# Substitutions in a nanobody against a Cubilin homolog CUB domain

The target is a CUB domain of the Cubilin homolog from Drosophila melanogaster.

Target sequence: CGSEITASKGLVNITEILKVLPRPNHDCVWTIKVRQGRRIKIDFPDFQLQNNMASGSSDCRNYLLLRNGNDEDSPFLGRGKYCEDVVHEVLNTSSNKAYIKFHFASPPRFLVSFRFE

Starting nanobody, numbered sequentially along the chain: QVQLVESGGGLVQPGGSLRLSCAASGFTFDDYAMNWVRQPPGKGLEWVSGISSLGGVETYADSVEGRFTIIRDNDKKMVYLQMTSLKTEDTAVYYCAREKRPGVISSEGTWAVEGQGTQVTVSS

Folding the sequences together gives this model.
Amino acid sequence: CGSEITASKGLVNITEILKVLPRPNHDCVWTIKVRQGRRIKIDFPDFQLQNNMASGSSDCRNYLLLRNGNDEDSPFLGRGKYCEDVVHEVLNTSSNKAYIKFHFASPPRFLVSFRFE
Amino acid sequence: QVQLVESGGGLVQPGGSLRLSCAASGFTFDDYAMNWVRQPPGKGLEWVSGISSLGGVETYADSVEGRFTIIRDNDKKMVYLQMTSLKTEDTAVYYCAREKRPGVISSEGTWAVEGQGTQVTVSS
């Protein structure tokens, strides 16, 4: 799952994508590349990840990872790893490339989308 | 061969709503992003919206963002455009179009019109 995105703006509804995937413990990767010289703004119209934590654990089961660049070795964008119940941040890349990964460990309830332009 | 058949157009007043449909055949529908494009009277083609092969990535032209929603149903091989808050400027023939390459979604010029389109007229 995931795709190469060369559109200048759009919405990625991760919740809908994961409805059609058959198994958990899966990474979905989106790479965004816009026209050179432009930047990418990312925000989160829907971000509600159910807390992975039972009995005081701080580990996230499901999370969104963002990088400022087009691969796994690129620097983090913003806080990098997002797994809070609600996120309201607006992020801007320093270049024309962004890397977004969603780690899907277990489903019961989450609502996640991101918007880019 | 690729076939795309648009329907659902009509005459509607400003502020109204309309849902367009596109039936696809002749290719592996699930592998391709799909787009809506439109041709206003006397003008060239204008890209409106796109949706990724799995339906999770949606793209919109600035002029329709917040008013139009693109939807796909891979089981039925259908693409829809739900239009709300219609304006006279939305008057056009609407076409659906397949993205040229599988696994890619783009807002610019990488699609081809195959069908006859469906007329949408917004007037009071």

All structures and binding outcomes described here are computed predictions, not measurements.

## G103V

G103 lies in the nanobody's third binding loop, CDR3. Its contacts are unknown, because the starting design cannot be placed reliably on the target. Does a branched valine serve better than a flexible glycine?

Result: The variant ranks worse and is set aside. Its placement is also uncertain, so no contact explains the drop.

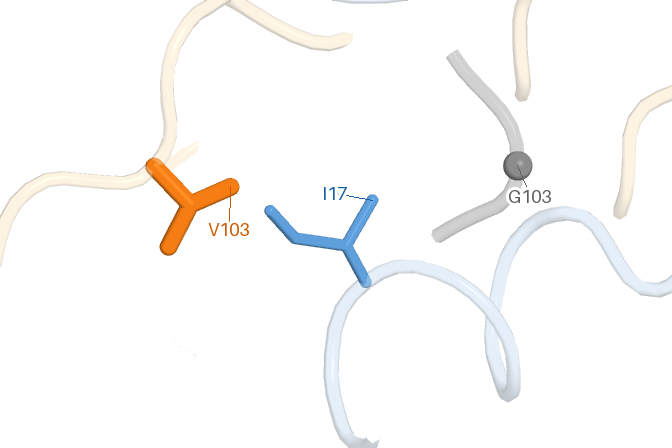
G103V near target I17, with the old binder laid onto the new pose; the old side chain is gray, the new one orange and target residues blue. These views use one predicted model apiece and draw its polar contacts as dashes; the discussion ignores those that don't recur across predictions.

## I105L

I105, also in CDR3, likewise has no contacts that can be trusted. What happens when leucine moves the branch point of this side chain?

Result: Predicted affinity is about the same, and the binding mode stays unresolved. The starting design is retained.

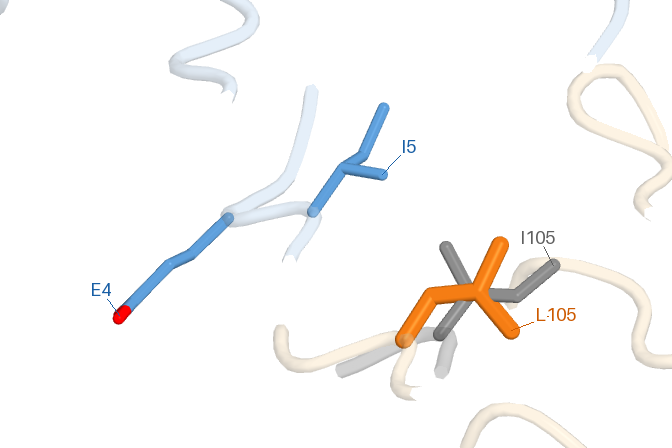
I105L beside target E4 and I5.

## S53D

S53 sits in the nanobody's second binding loop, CDR2, with no established partner on the target. How does a negatively charged aspartate fare there?

Result: S53D is predicted to boost binding, giving the best design so far. The nanobody now takes a defined position, yet D53 makes no lasting contact with the target. Its effect may be indirect, perhaps through the shape of the loop.

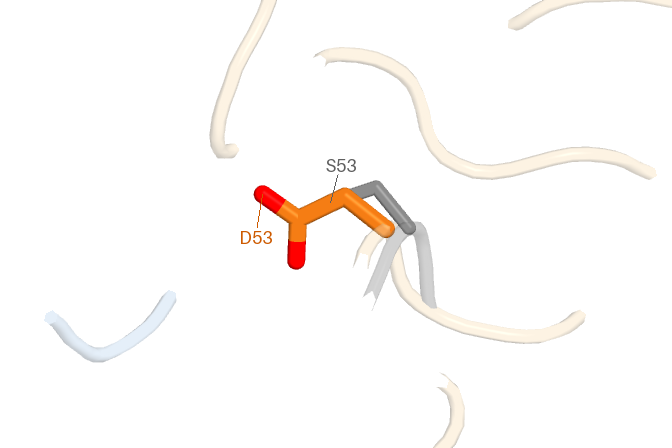
S53D, with no target residue close enough to be drawn.

## S107Y

In the S53D design, S107 of CDR3 rests against target A7. What does a large aromatic ring do at this contact?

Result: Predicted affinity decreases sharply, and serine stays. The variant has no reliable placement, which suggests that tyrosine does not fit where the loop runs close to the target.

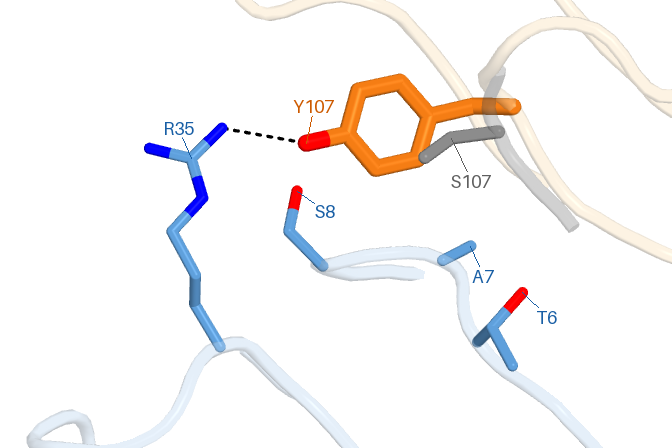
S107Y with target T6, A7, S8 and R35.

## G103H/I105A

The backbone of nanobody G103 hydrogen-bonds to that of target E4. Nanobody I105 pairs with the backbone of target E4 and T6 and leans on target I5. How does the loop respond to enlarging the first residue and shrinking the second?

Result: The pair ranks far worse and is dropped. No dependable binding mode remains. Histidine may disturb the backbone pairing, or alanine may give up needed packing, but the effects cannot be separated.

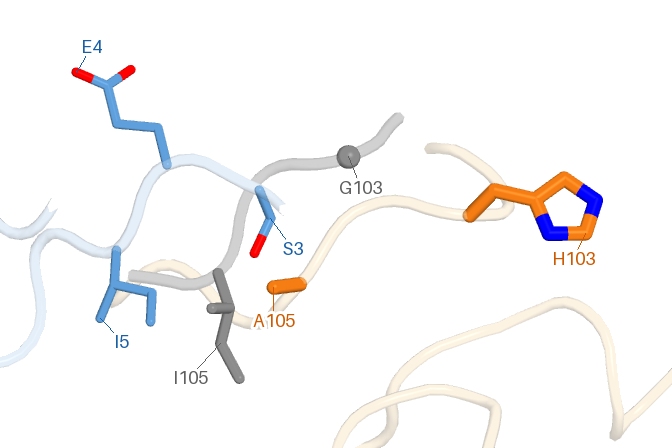
G103H/I105A alongside target S3, E4 and I5.

## I105L with S53D in place

Nanobody I105 now has defined partners, bonding to the backbone of target E4 and T6 and touching target I5. Does leucine behave differently in this setting?

Result: The ranking is essentially unchanged, so isoleucine is kept. L105 preserves the backbone bonds but loses the contact with target I5, while nanobody S106 gains a hydrogen bond to target T6. The loss and gain may offset each other.

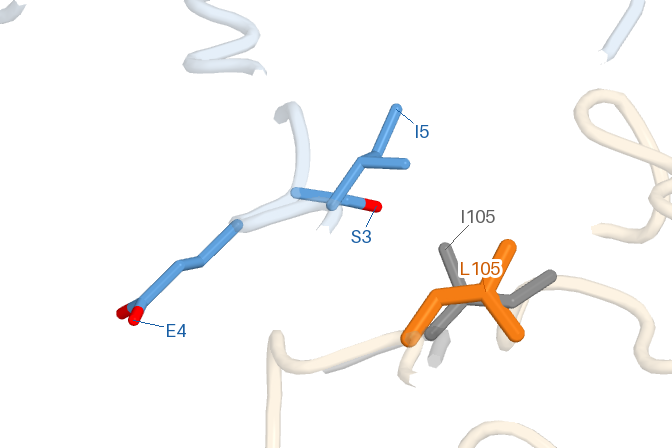
I105L next to target S3, E4 and I5.

## G56I/V104H

G56 in CDR2 shares a backbone hydrogen bond with target N13, and V104 in CDR3 lies against target E4. What follows from a hydrophobic isoleucine at the first site and a polar histidine at the second?

Result: Predicted affinity increases greatly, and both substitutions are carried forward. I56 keeps the backbone bond and nestles against target V12, I17 and W30. H104 still touches target E4 and adds a hydrogen bond to target T6. Elsewhere, nanobody L54 meets target C1, and nanobody S106 bonds to target T6. Covering a hydrophobic patch and satisfying a hydroxyl group could both help, though this variant isolates neither.

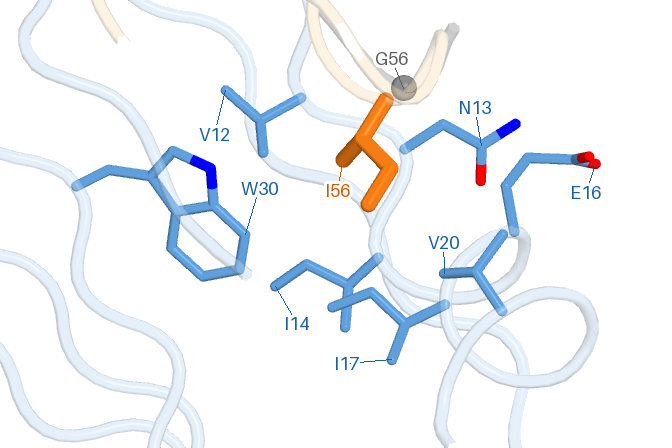
G56I among target V12, N13, I14, E16, I17, V20 and W30.

## L54N

L54 in CDR2 now sits against target C1. Is asparagine, similar in size but polar, a better or worse partner?

Result: This variant ranks worse, so leucine remains. N54 only grazes target C1 and V20, although nanobody I56 picks up a contact with target E16. An amide probably suits these nonpolar neighbours less well than leucine does.

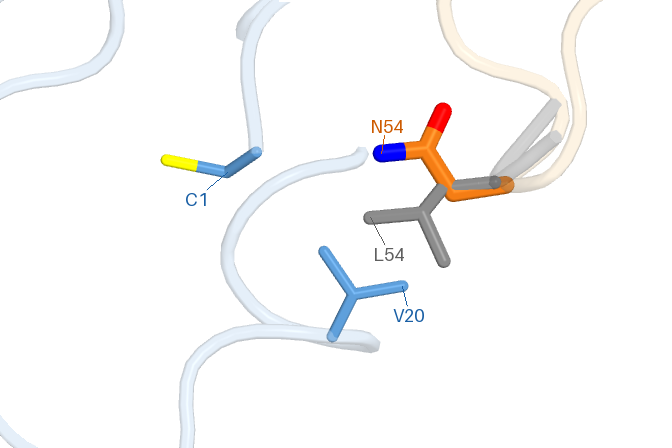
L54N near target C1 and V20.

## V57I/H104V

V57 in CDR2 contacts target I5 and V12, while nanobody H104 touches target E4 and hydrogen-bonds to target T6. What if the valine grows by one carbon and the histidine reverts to valine?

Result: Together they are predicted to diminish binding greatly, and neither is kept. I57 has the same partners as before, and V104 still meets target E4 but cannot supply the bond to target T6. That loss is a plausible cause, though crowding at position 57 may contribute.

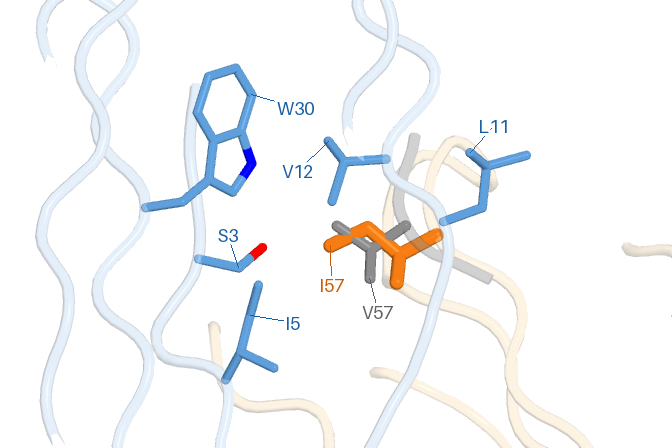
V57I with target S3, I5, L11, V12 and W30.

## I105N/S107V

Nanobody I105 pairs with the backbone of target E4 and T6 and covers target I5, and nanobody S107 touches target A7. How does the interface take a polar residue at 105 and a nonpolar one at 107?

Result: The variant ranks far worse and is discarded. It cannot be positioned with confidence. Asparagine may be a poor neighbour for target I5, or valine may crowd target A7.

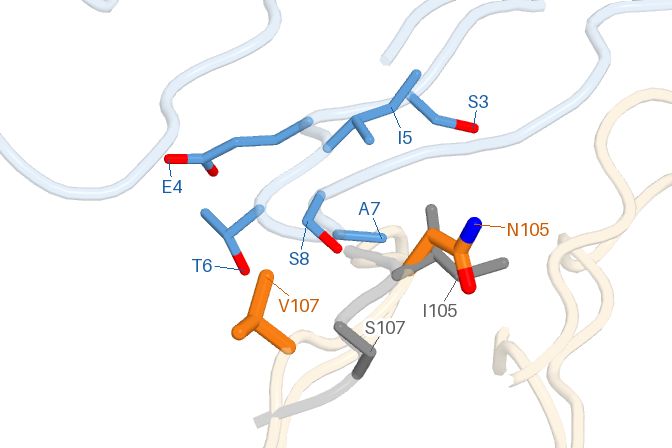
I105N/S107V laid onto the earlier design's pose, with target S3 through S8.

## V57I/T59L

Nanobody V57 lies on target I5 and V12, and T59, at the end of CDR2, lies on target A7. What does extra hydrophobic bulk at both positions do?

Result: Predicted affinity decreases, leaving the best design so far unchanged. Both new residues keep the old partners, but contacts shift around them. Nanobody I56 gains target E16, and nanobody S107 forms a backbone bond with target T6. Meanwhile, nanobody L54 loses target C1, and nanobody S106 loses its bond to target T6. The added bulk may nudge the loops into a poorer fit.

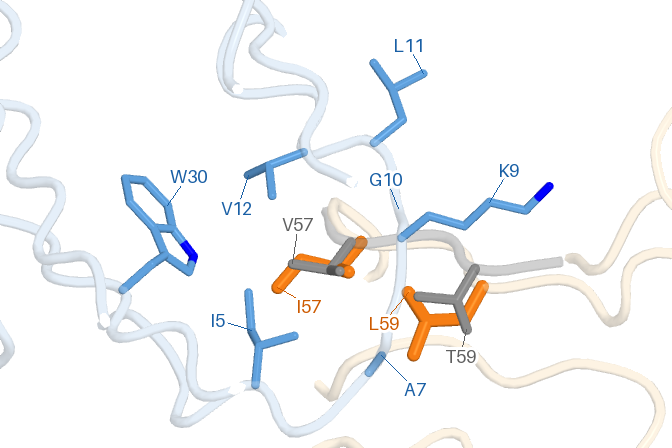
V57I/T59L with target I5, A7, K9, G10, L11, V12 and W30.

## S52M/I105V

S52 in CDR2 only brushes target S3, whereas nanobody I105 bonds to the backbone of target E4 and T6 and presses on target I5. How do a long methionine and a shorter valine fare together?

Result: A large decrease in predicted affinity rules the pair out, and the binding mode becomes uncertain. Methionine may lack room, or valine may cover target I5 less well; either could be responsible.

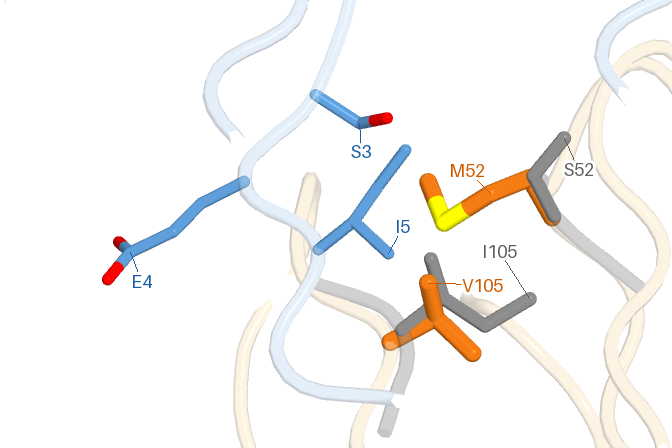
S52M/I105V near target S3, E4 and I5.

## E58L

E58 in CDR2 makes a backbone hydrogen bond with target L11. Does swapping its charged side chain for leucine matter when the contact runs through the main chain?

Result: E58L ranks better and joins the best design so far. The backbone bond persists and no new contact appears, so the contacts do not explain the gain. An uncharged, nonpolar side chain may simply sit more comfortably beside target L11.

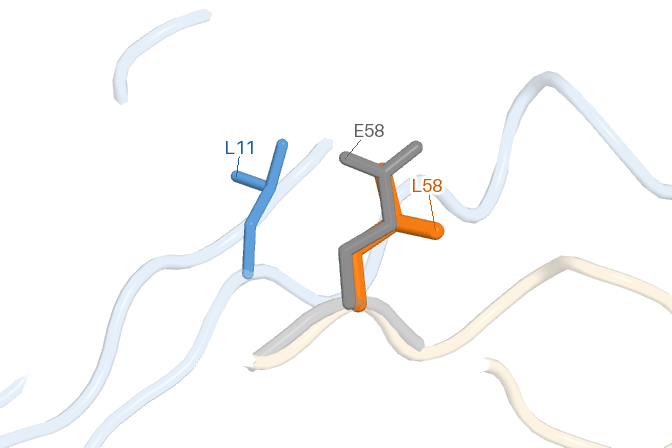
E58L beside target L11.

## L58K

Nanobody L58 holds that same backbone bond with target L11. What does a positive charge do where a negative one used to be?

Result: Lysine is predicted to diminish binding, and leucine stays. K58 retains the backbone bond. Since both glutamate and lysine rank below leucine, the position seems to prefer a nonpolar side chain over a charge of either sign.

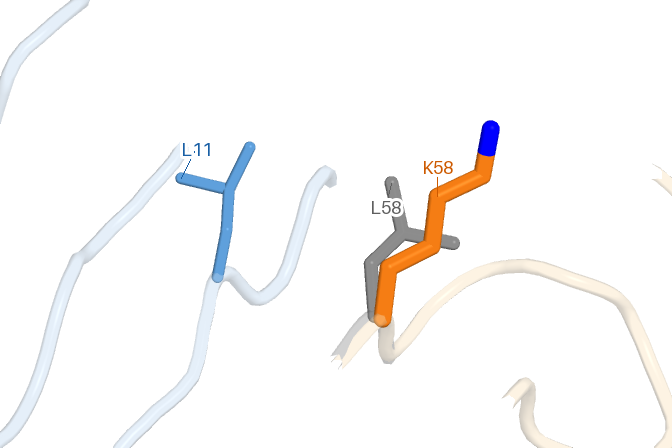
L58K beside target L11.

## I56A

In the best design so far, nanobody I56 touches target E16, I17 and W30 and bonds to the backbone of target N13. What comes of trimming it to a methyl group?

Result: The variant ranks worse and is not kept. A56 maintains the backbone bond and the contact with target I17, but no longer reaches target E16 or W30. This single substitution supports the idea that isoleucine contributes by filling the patch.

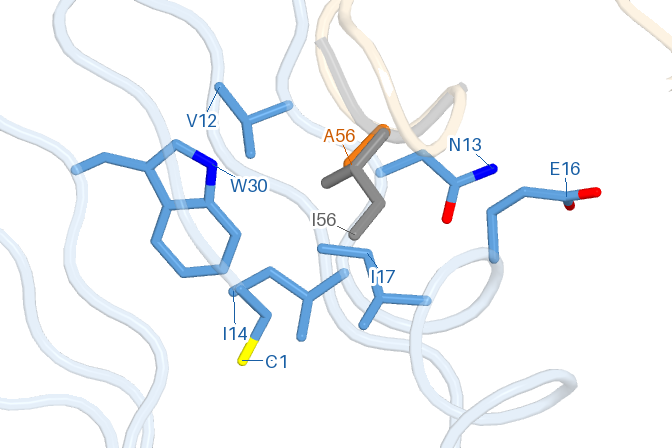
I56A among target C1, V12, N13, I14, E16, I17 and W30.

## R101G

R101 in CDR3 forms a salt bridge with target E4. How does trading that side chain for the flexibility of glycine play out?

Result: Predicted affinity decreases, so arginine is retained. G101 has no persistent contact with the target. Losing the charge pair is the likely reason, and a looser loop may add to the cost.

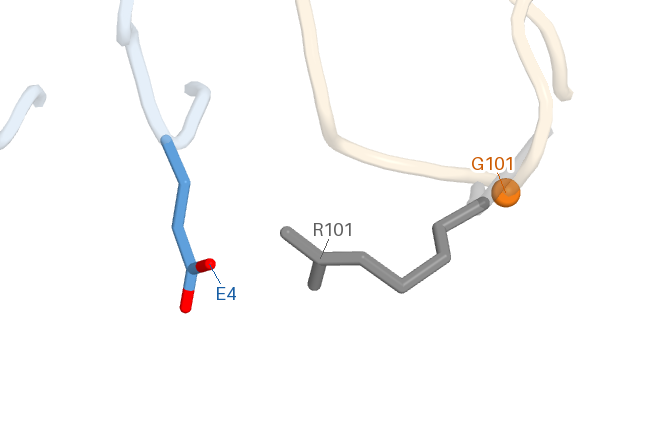
R101G with target E4.

## T59Y

Nanobody T59 now makes only glancing contact with target A7, K9 and G10. What does the longer reach of tyrosine bring?

Result: T59Y ranks far worse, and threonine stays. Y59 settles against target A7, and nanobody I105 gains a contact with target S3, so the contacts alone do not account for the drop. The variant containing T59L also lost ground, which hints that bulk is unwelcome next to this target loop.

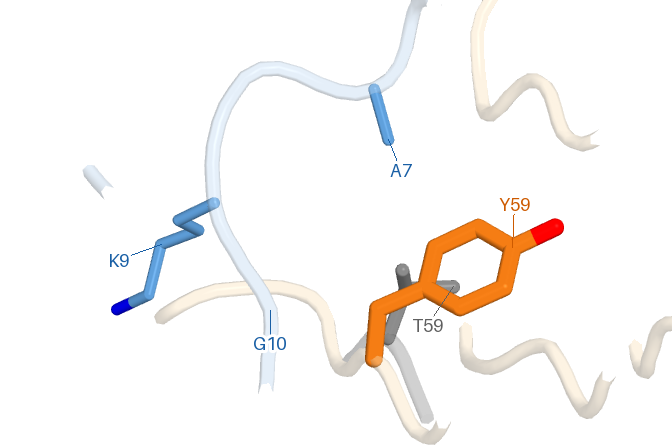
T59Y near target A7, K9 and G10.

## G55D/I56L

G55 in CDR2 lightly touches target E16. Its neighbour I56 bonds to the backbone of target N13 and contacts target E16, I17 and W30. What happens with aspartate at 55 and leucine at 56?

Result: The pair is predicted to diminish binding severely and is rejected. No reliable placement emerges. Aspartate could repel target E16 or strain a turn that needs glycine, and leucine could fit the patch poorly, but neither is tested alone.

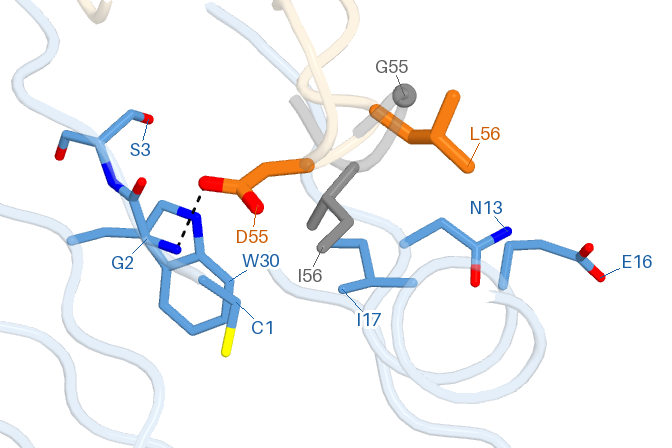
G55D/I56L with target C1, G2, S3, N13, E16, I17 and W30.

## What this target wants from a binder

The best design overall carries S53D/G56I/E58L/V104H. It ranks far better than the start and has a confidently predicted interface.

Its sequence: QVQLVESGGGLVQPGGSLRLSCAASGFTFDDYAMNWVRQPPGKGLEWVSGISDLGIVLTYADSVEGRFTIIRDNDKKMVYLQMTSLKTEDTAVYYCAREKRPGHISSEGTWAVEGQGTQVTVSS

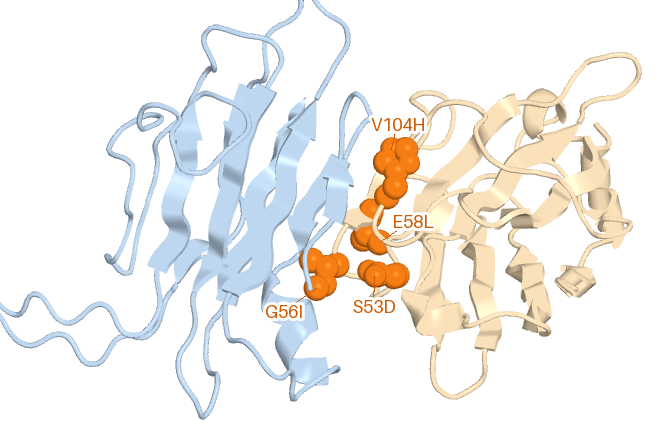
The whole final complex, with the target pale blue, the binder pale orange and the side chains that differ from the start as orange spheres.

The predictions favor a binder that pairs its backbone with the target's along two stretches. In CDR3, G103 and I105 bond to target E4, and I105 also bonds to target T6. In CDR2, I56 and L58 bond to target N13 and L11, respectively.

Around the CDR3 pairing, the favored design has arginine at 101 to meet the charge of target E4, and histidine at 104 and serine at 106 to hydrogen-bond with target T6. Position 105 takes a sizeable aliphatic residue, with isoleucine and leucine ranking alike, while 103 and 107 stay small.

In CDR2, the predictions mostly favor nonpolar side chains: leucine at 54 against target C1, isoleucine at 56 against target E16, I17 and W30, valine at 57 against target I5 and V12, and leucine at 58. Aspartate at 53 is the exception, helping without a steady contact. Nearby, nanobody D62 and E65 form salt bridges with target K9, though no variant tests them.

The predictions argue against tyrosine at binder position 59 or 107, a charge at 58, asparagine at 54, and cutting back the side chain at 56 or 101. Substitutions at 52, 55 and 57, leucine at 56, and smaller or polar residues at 105 rank poorly too, but they appear only in pairs, so their individual costs remain uncertain.